The target was flagellin from Gammaproteobacteria.

Target sequence: MKINSSNTTTSLNTSFSKVKEQQEESMKRLVTGLKINSAKDDAAGLQIANRLGSQSSGIQVAMRNASDAYSLASVAEGALSGINDAAMRINELSLRAANASVSAADRDAIQQEILQLQDQVGDIQSNTTFAGQSIFTQSSNSQFQVGPNANTTIGLSFSSLDEQVDALNAIDVTTVAGAQAAITSTQEINESIGSMRGNIGAFQNRIESTISNLANTYEQTEAAKSRIEDTDFAKASADNVQASILGQVNTAIQSQANVSQGMALNLLN

Starting nanobody (numbered sequentially along the chain): QLQLVESGGGLVQAGGSMRLSCAASRNFGNYEVGWHRQAPGKQRELVAKIRNKFTDYADSVKGRFTISRDNTKNTVYLQMNSLKVEDTAVYYCAAEKRSSGETYWGQGTQVTVSS

Backbone model:
């Protein structure tokens, strides 16, 4: 007396195959992370997401450009600070040399220190570069694209420092008259440098505000893009969980059928 | 980009005087400026140098040559007195940046002292 167990096994195997195919389709959808197989229903959403991604990329480039602009301004400010410090030291030395109680030998010694400061200033002017370009040896006007749209630029202009450096180099405190003239010269040079530093500071403040605005826009753009994209993950995850549950149930049924086959055989014997 | 132009050279009789000028294209007050000379078949030698008011001279010309500068005209002068036939040479103006050693040279001017 035989019990026909192959009909039961065949029916369960067919059911298992259907569940496995459903699980595989759900996994493919989950792995893509997008509504690719619904393109006609979500074409507007895909176009909006693509535009937001392009805007986000443009904002990142704009932030990098603004950071470059800030770096240029910082290099220029550091150089002008160094020149200002040297000019202030020359002013202090000129005041000492102008005192009637200072001997000619003492003025000569003071002038030798001034020569070293003049060398320092010349070196700062000639060695200050950004991206391989000297920024104080000729006039320049740099435009920085700091937005994703055309012509969203902020400009920074520099004048040559030749006049300021030439005036510092003409300083001669080996006479009282020369020391008196040097006091006035260094004051005028420091006023000119201070004006330039003020313009750089204003530019840096504007760049900082621009970077902050770009960062906020970037975050909002990415959040909007993510909301469009994340709507599909929830559905795909739910489909995959459902397919996984059905696969687990089908496996349990198959195991039960195998035990029943084994028990029937044992009873025959 | 500092350019130097010498002038004032020429022919002079022994015992005579001559003044050379070196005009610069821009302010060179932070440079050490000097005159060098090169006689035929000899190495170029320093004759005199000046930075600010501080001067130095070769022993062979001390007391006879005087170097000076006019910062308002961006010009350095070499006054040569009691010239000797041995002073015949091409005289070059040079400006050297002390911190880097970078040196700019003029084209030179011929000085010929005849006996």
């Amino acid at each position: 007396m035989k019990i026909n167990s192959s009909n039961t096994t065949t029916s369960l195997n067919t059911s298992f195959s259907k569940v496995k195919e459903q699980q595989e389709e759900s996994m493919k959808r989950l792995v893509t992370g997008l509504k690719i197989n619904s393109a006609k229903d979500d074409a507007a959403g895909l176009q909006i997401a693509n535009r937001l991604g392009s805007q986000s990329s443009g904002i990142q480039v704009a932030m990098r450009n603004a950071s470059d602009a800030y770096s240029l301004a910082s290099v220029a400010e550091g150089a002008l600070s160094g020149i200002n410090d040297a000019a202030m030291r020359i002013n202090e030395l000129s005041l000492r040399a102008a005192n009637a109680s200072v001997s000619a030998a003492d003025r000569d010694a003071i002038q030798q220190e001034i020569l070293q400061l003049q060398d320092q200033v010349g070196d700062i002017q000639s060695n200050t570069t950004f991206a391989g370009q000297s920024i104080f040896t000729q006039s320049s006007n740099s435009q920085f694209q700091v937005g994703p749209n055309a012509n969203t630029t902020i400009g920074l202009s520099f004048s040559s420092l030749d006049e300021q450096v030439d005036a510092l180099n003409a300083i001669d405190v080996t006479t009282v008259a020369g020391a008196q003239a040097a006091i006035t010269s260094t004051q005028e040079i420091n006023e000119s440098i201070g004006s330039m530093r003020g313009n750089i500071g204003a530019f840096q403040n504007r760049i900082e505000s621009t970077i902050s605005n770009l960062a906020n826009t970037y975050e909002q753009t990415e959040a909007a893009k993510s909301r469009i994209e994340d709507t599909d993950f929830a559905k795909a995850s739910a489909d995959n969980v459902q397919a996984s549950i059905l696969g687990q149930v089908n496996t349990a049924i198959q195991s039960q059928a195998n035990v029943s086959q084994g028990m029937a055989l044992n009873l025959l014997n | 980009q500092l350019q130097l132009v010498e002038s004032g050279g020429g022919l002079v009789q022994a015992g005579g005087s001559m003044r050379l000028s070196c005009a610069a294209s821009r302010n060179f007050g932070n440079y050490e400026v000097g005159w060098h000379r090169q006689a035929p078949g000899k190495q170029r030698e320093l004759v005199a140098k000046i930075r600010n008011k501080f001067t130095d001279y070769a022993d062979s010309v001390k007391g006879r040559f005087t170097i000076s500068r006019d910062n308002t005209k961006n010009t350095v002068y070499l006054q040569m007195n009691s010239l000797k036939v041995e002073d015949t040479a091409v005289y070059y103006c040079a400006a050297e940046k002390r911190s880097s050693g970078e040196t700019y040279w003029g084209q030179g001017t011929q000085v010929t002292v005849s006996s």

All structures described here were predicted, and each effect on binding was estimated from the modelled interface rather than measured.

## Design 1: Gly29

The nanobody received threonine in place of Gly29, a CDR1 residue that only grazed target Gln118 and Asn169. Predicted affinity was essentially unchanged, and the starting sequence remained the baseline. Thr29 made no consistent contact, so the added side chain apparently contributed little.

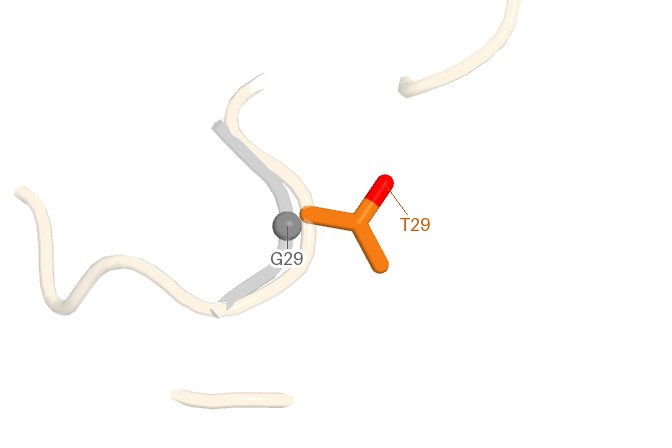
Threonine (orange) in place of Gly29 (gray), with no target residue (blue in close-ups) near enough to be drawn. Dashes in these pictures mark polar contacts in a single prediction; the text goes by what most predictions agree on, which may be fewer bonds.

## Design 2: Arg51

Isoleucine was put in place of Arg51 in CDR2. The arginine had formed a salt bridge with target Asp119 and lain against target Leu115, hydrogen bonding to its backbone. The mutation was predicted to impair binding and was dropped. No reliable binding mode emerged, plausibly because isoleucine offered neither a charge nor a side-chain hydrogen bond donor.

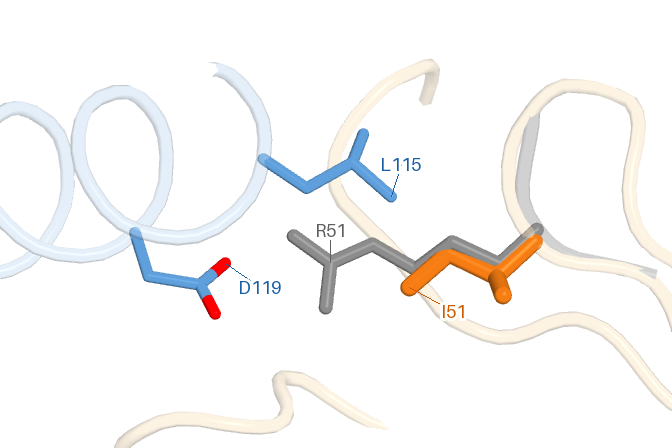
Isoleucine in place of Arg51, with target Leu115 and Asp119.

## Design 3: Gly29 and Asn52

This design combined isoleucine in place of Gly29 with leucine in place of Asn52. The glycine had brushed target Gln118 and Asn169, while Asn52, in CDR2, had rested on target Gln111 and Leu115. Predicted affinity was lower, and the baseline stood. The complex was too uncertain for its contacts to show which mutation was responsible.

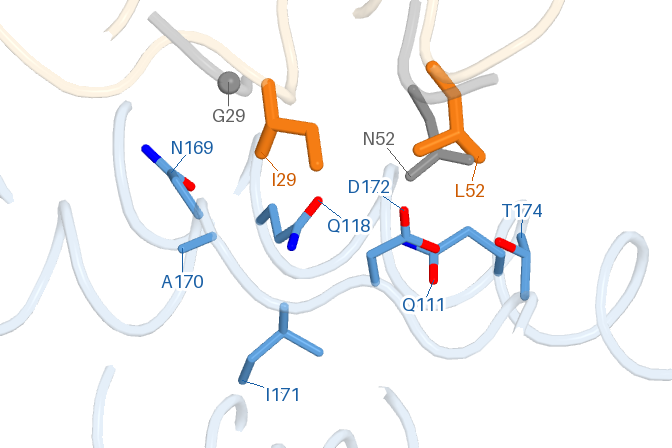
Isoleucine in place of Gly29 and leucine in place of Asn52, with target residues including Gln111, Gln118 and Asn169.

## Design 4: Asn30 and Phe54

Glutamine was introduced in place of Asn30, which touched target Asn169 from CDR1, and arginine in place of Phe54, which lay against target Asp108, Gln112 and Leu115 from CDR2. The pair was predicted to impair binding and was not kept. The nanobody could not be placed reliably. Lost aromatic packing was a possible cause, although the mutations were not separated.

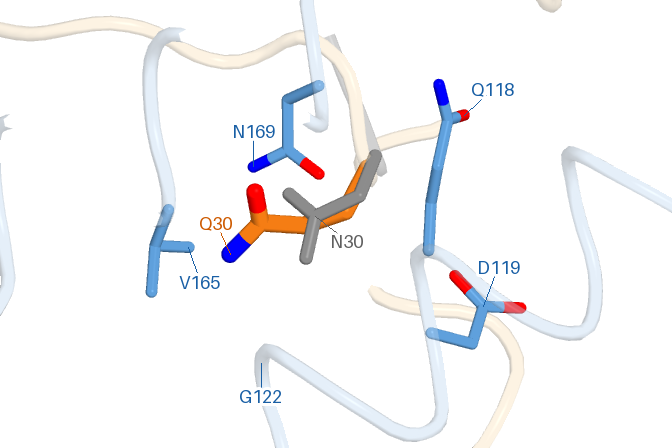
Glutamine in place of Asn30, with target residues including Gln118, Val165 and Asn169.

## Design 5: Phe54

The only mutation was tyrosine in place of Phe54, adding a hydroxyl to the ring that met target Asp108, Gln112 and Leu115. Predicted affinity fell below the baseline, so phenylalanine stayed. The model gave no dependable contacts, but the hydroxyl may have crowded the helix or been costly to bury.

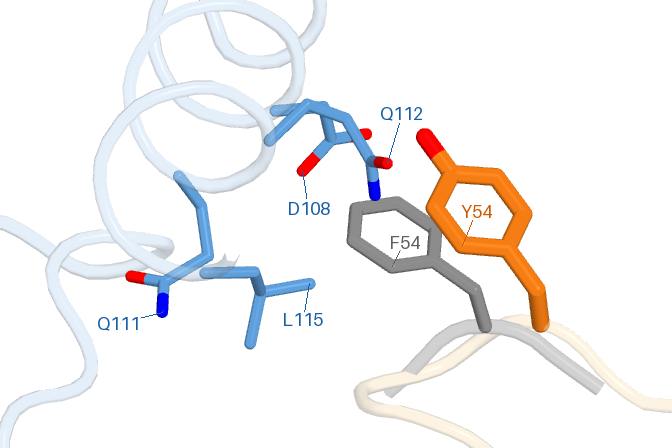
Tyrosine in place of Phe54, with target Asp108, Gln111, Gln112 and Leu115.

## Design 6: Arg51

Glutamine was tried in place of Arg51, the partner of target Leu115 and Asp119. This design had lower predicted affinity and was set aside. Its binding mode was unresolved. Glutamine can donate hydrogen bonds but is shorter and neutral, suggesting that polarity could not substitute for arginine's reach and charge.

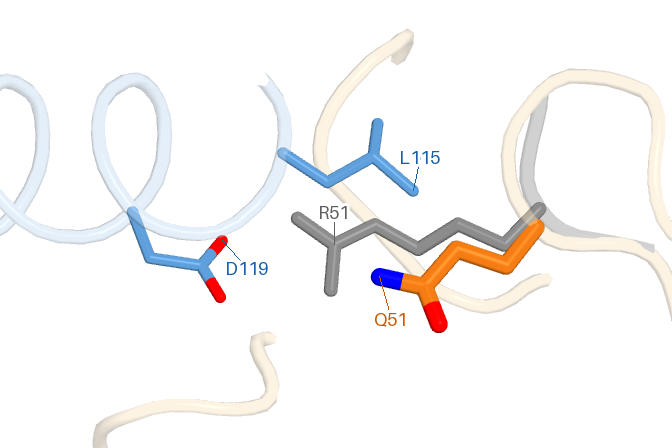
Glutamine in place of Arg51, with target Leu115 and Asp119.

## Design 7: Lys97 and Ser99

CDR3 received tyrosine in place of Lys97 and asparagine in place of Ser99. Both original residues had engaged target Asp123, the lysine by a salt bridge and the serine by a hydrogen bond. Binding was predicted to suffer, and neither mutation was retained. No trustworthy complex was obtained; removing a positive charge facing an acidic surface may have contributed.

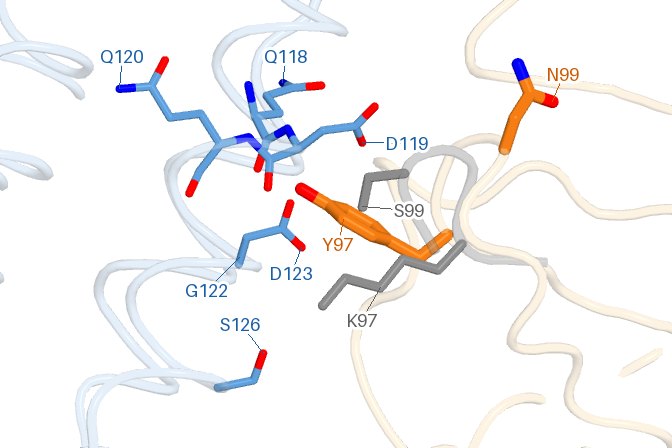
Tyrosine in place of Lys97 and asparagine in place of Ser99, with target residues including Asp119 and Asp123.

## Design 8: Asn30 and Lys97

This design carried proline in place of Asn30, which touched target Asn169, and arginine in place of Lys97, which paired with target Asp123. Predicted affinity was much higher, and the design became the baseline.

The nanobody shifted on the target. Pro30 lay against target Asp166, Asn169 and Ala170, while Arg97 rested on target Asp162 and formed salt bridges with it and Asp166. In CDR2, Arg51 gained a hydrogen bond to target Gln118, as did Asn52 to target Asp172. Proline may have stiffened CDR1, and arginine's broad guanidinium group probably suited carboxylates a helical turn apart, but neither mutation could be credited alone.

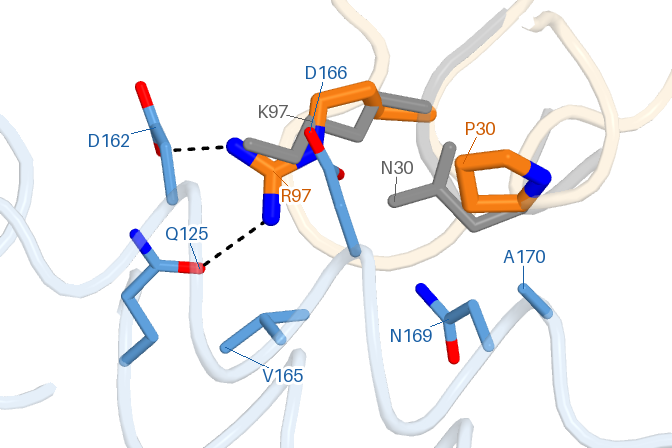
Proline in place of Asn30 and arginine in place of Lys97, with target residues including Asp162, Asp166, Asn169 and Ala170.

## Design 9: Pro30 and Arg97

Asparagine was restored in place of Pro30, alongside aspartate in place of Arg97. The proline had contacted target Asp166, Asn169 and Ala170, and the arginine had bridged target Asp162 and Asp166. Predicted affinity dropped sharply, so the baseline was kept. The binding mode became uncertain. Asp97 was probably repelled by the target aspartates, and losing the proline's packing may have added to the cost.

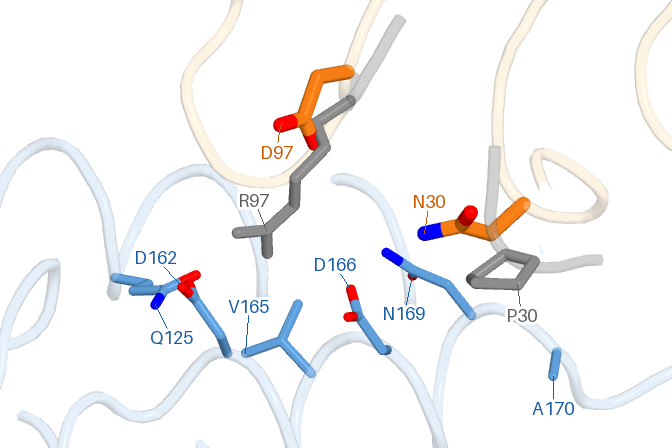
Asparagine in place of Pro30 and aspartate in place of Arg97, with target residues including Asp162, Asp166 and Asn169.

## Design 10: Tyr31 and Thr55

The mutations were phenylalanine in place of Tyr31 in CDR1 and proline in place of Thr55 in CDR2. Neither original residue had a persistent target contact. Together they were predicted to improve binding, and both entered the baseline. The new residues also lacked stable contacts, leaving the gain unexplained, although an indirect effect on loop shape was possible.

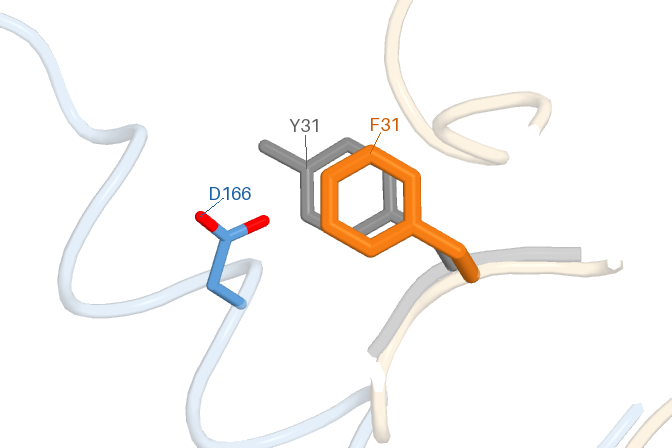
Phenylalanine in place of Tyr31, with target Asp166.

## Design 11: Phe54

Lysine was put in place of Phe54, whose ring now lay across target Asp108, Gln111, Gln112 and Leu115. Predicted affinity was far lower, and the mutation was discarded. The model did not settle on a reliable complex. Despite the nearby aspartate, a flexible cation apparently could not replace a flat hydrophobic surface.

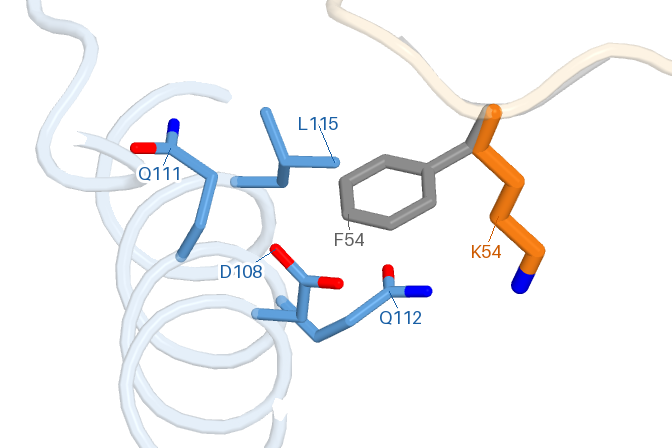
Lysine in place of Phe54, with target Asp108, Gln111, Gln112 and Leu115.

## Design 12: Phe54

Tyrosine in place of Phe54 was revisited on the current baseline, where the ring contacted target Gln111 as well as Asp108, Gln112 and Leu115. It was predicted to impair binding severely and was not adopted. Placement was again uncertain. A penalty in both backgrounds suggested that this site tolerated the hydroxyl poorly, even with the ring preserved.

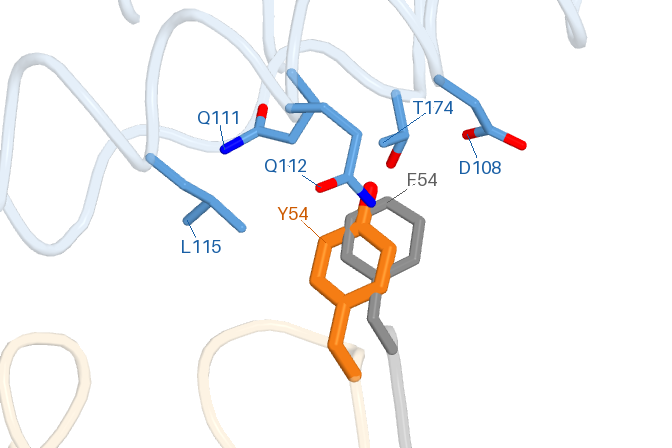
Tyrosine in place of Phe54, with target Asp108, Gln111, Gln112, Leu115 and Thr174.

## Design 13: Gly29

Serine was introduced in place of Gly29, which by now lightly touched target Asn169 and Ala170. Predicted affinity was higher, making this the new baseline. Ser29 sat against target Ala170, probably filling a small gap at the interface edge. Threonine had been tried before the nanobody shifted, so its neutral result could have reflected either that setting or its branched shape.

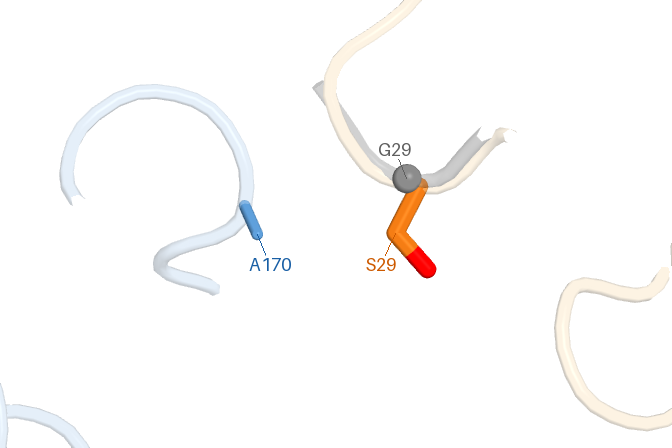
Serine in place of Gly29, with target Ala170.

## Design 14: Arg51 and Phe54

This design had lysine in place of Arg51 and isoleucine in place of Phe54. The arginine had engaged target Leu115, Gln118 and Asp119, and the phenylalanine had covered target Asp108, Gln111, Gln112 and Leu115. A large loss of predicted affinity left the baseline unchanged. No dependable complex was found. Charge and hydrophobicity were conserved, which pointed to a need for arginine's hydrogen bonding geometry, the aromatic ring, or both.

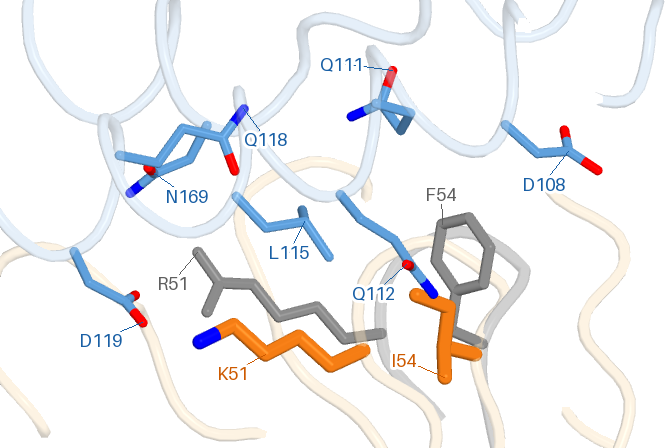
Lysine in place of Arg51 and isoleucine in place of Phe54, with target residues including Gln112, Leu115, Gln118 and Asp119.

## Design 15: Pro30 and Asn52

Leucine in place of Pro30 was combined with glutamine in place of Asn52. The proline had met target Asp166, Asn169 and Ala170; the asparagine had touched target Gln111 and hydrogen bonded to Asp172. The combination was predicted to impair binding greatly and was rejected.

Leu30 kept the proline's partners, while Gln52 lay on target Leu115 and hydrogen bonded to target Gln111 and the Ile171 backbone. However, the Asp172 bond disappeared, and nanobody Ser29, Lys53 and Arg97 lost their packing against target Ala170, Asp108 and Asp162, respectively. Either larger side chain may have disturbed the surrounding fit.

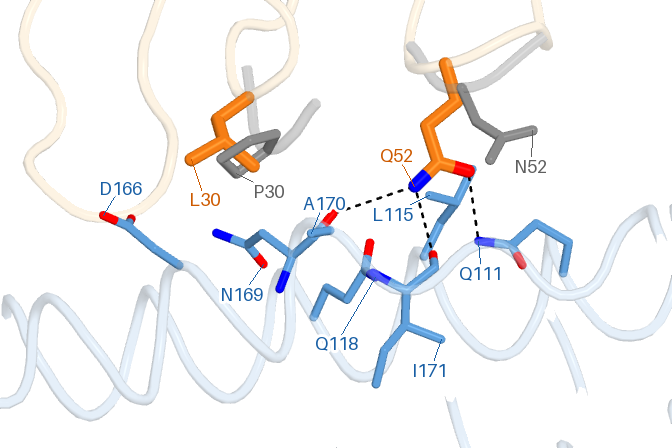
Leucine in place of Pro30 and glutamine in place of Asn52, with target residues including Gln111, Leu115, Asn169 and Ile171.

## Design 16: Arg97

Tyrosine was tried in place of Arg97, which rested on target Asp162 and formed a salt bridge with Asp166. Predicted affinity was lower, and arginine was retained. Tyr97 hydrogen bonded to target Asp166 and Asn169, but nanobody Ser29 lost its packing against target Ala170, as did Pro30 against target Asp166 and Ala170. Neutral hydrogen bonds apparently did not offset the missing salt bridge and looser CDR1 fit.

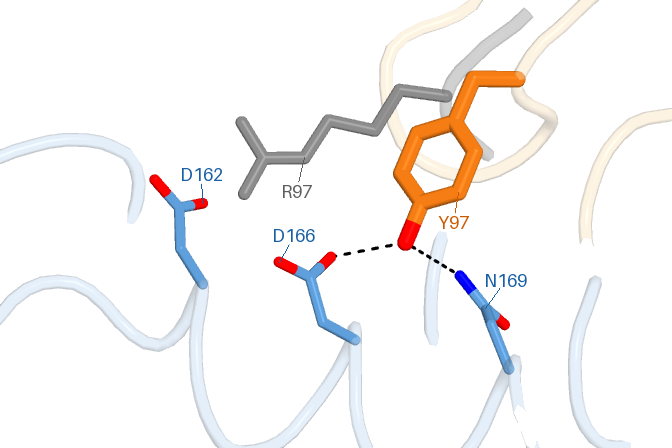
Tyrosine in place of Arg97, with target Asp162, Asp166 and Asn169.

## Final design and target preferences

Design 13 was the best overall, carrying Ser29, Pro30, Phe31, Pro55 and Arg97. Its predicted affinity was much higher than that of the starting nanobody, and its interface was modelled with moderate confidence.

Final sequence: QLQLVESGGGLVQAGGSMRLSCAASRNFSPFEVGWHRQAPGKQRELVAKIRNKFPDYADSVKGRFTISRDNTKNTVYLQMNSLKVEDTAVYYCAAERRSSGETYWGQGTQVTVSS

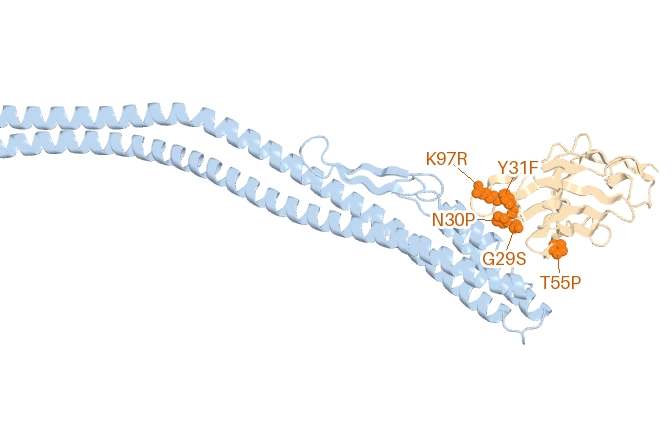
The final complex, with the target pale blue, the nanobody pale orange and side chains differing from the start as orange spheres.

The predictions favored a binder that met this acidic, largely helical surface with arginines and closely fitted packing. In CDR2, they favored arginine at position 51, against target Leu115, Gln118 and Asp119, and phenylalanine at 54, against target Asp108, Gln111, Gln112 and Leu115. In CDR3, they favored arginine at 97, beside target Asp162 and Asp166. Compact residues completed the fit: Ser29 and Pro30 near target Ala170, and Asn52 at target Asp172. Support for nanobody Pro30 and Asn52, and for the noncontacting Phe31 and Pro55, came only from paired mutations. Nanobody Lys53 and Arg98 formed salt bridges with target Asp108 and Asp119, respectively, and Ser99 hydrogen bonded to target Asp166, but their individual contributions were untested.

The predictions argued against neutral replacements for Arg51, tyrosine or lysine at position 54, loss of the positive charge at 97, and enlarging residues 30 and 52 together.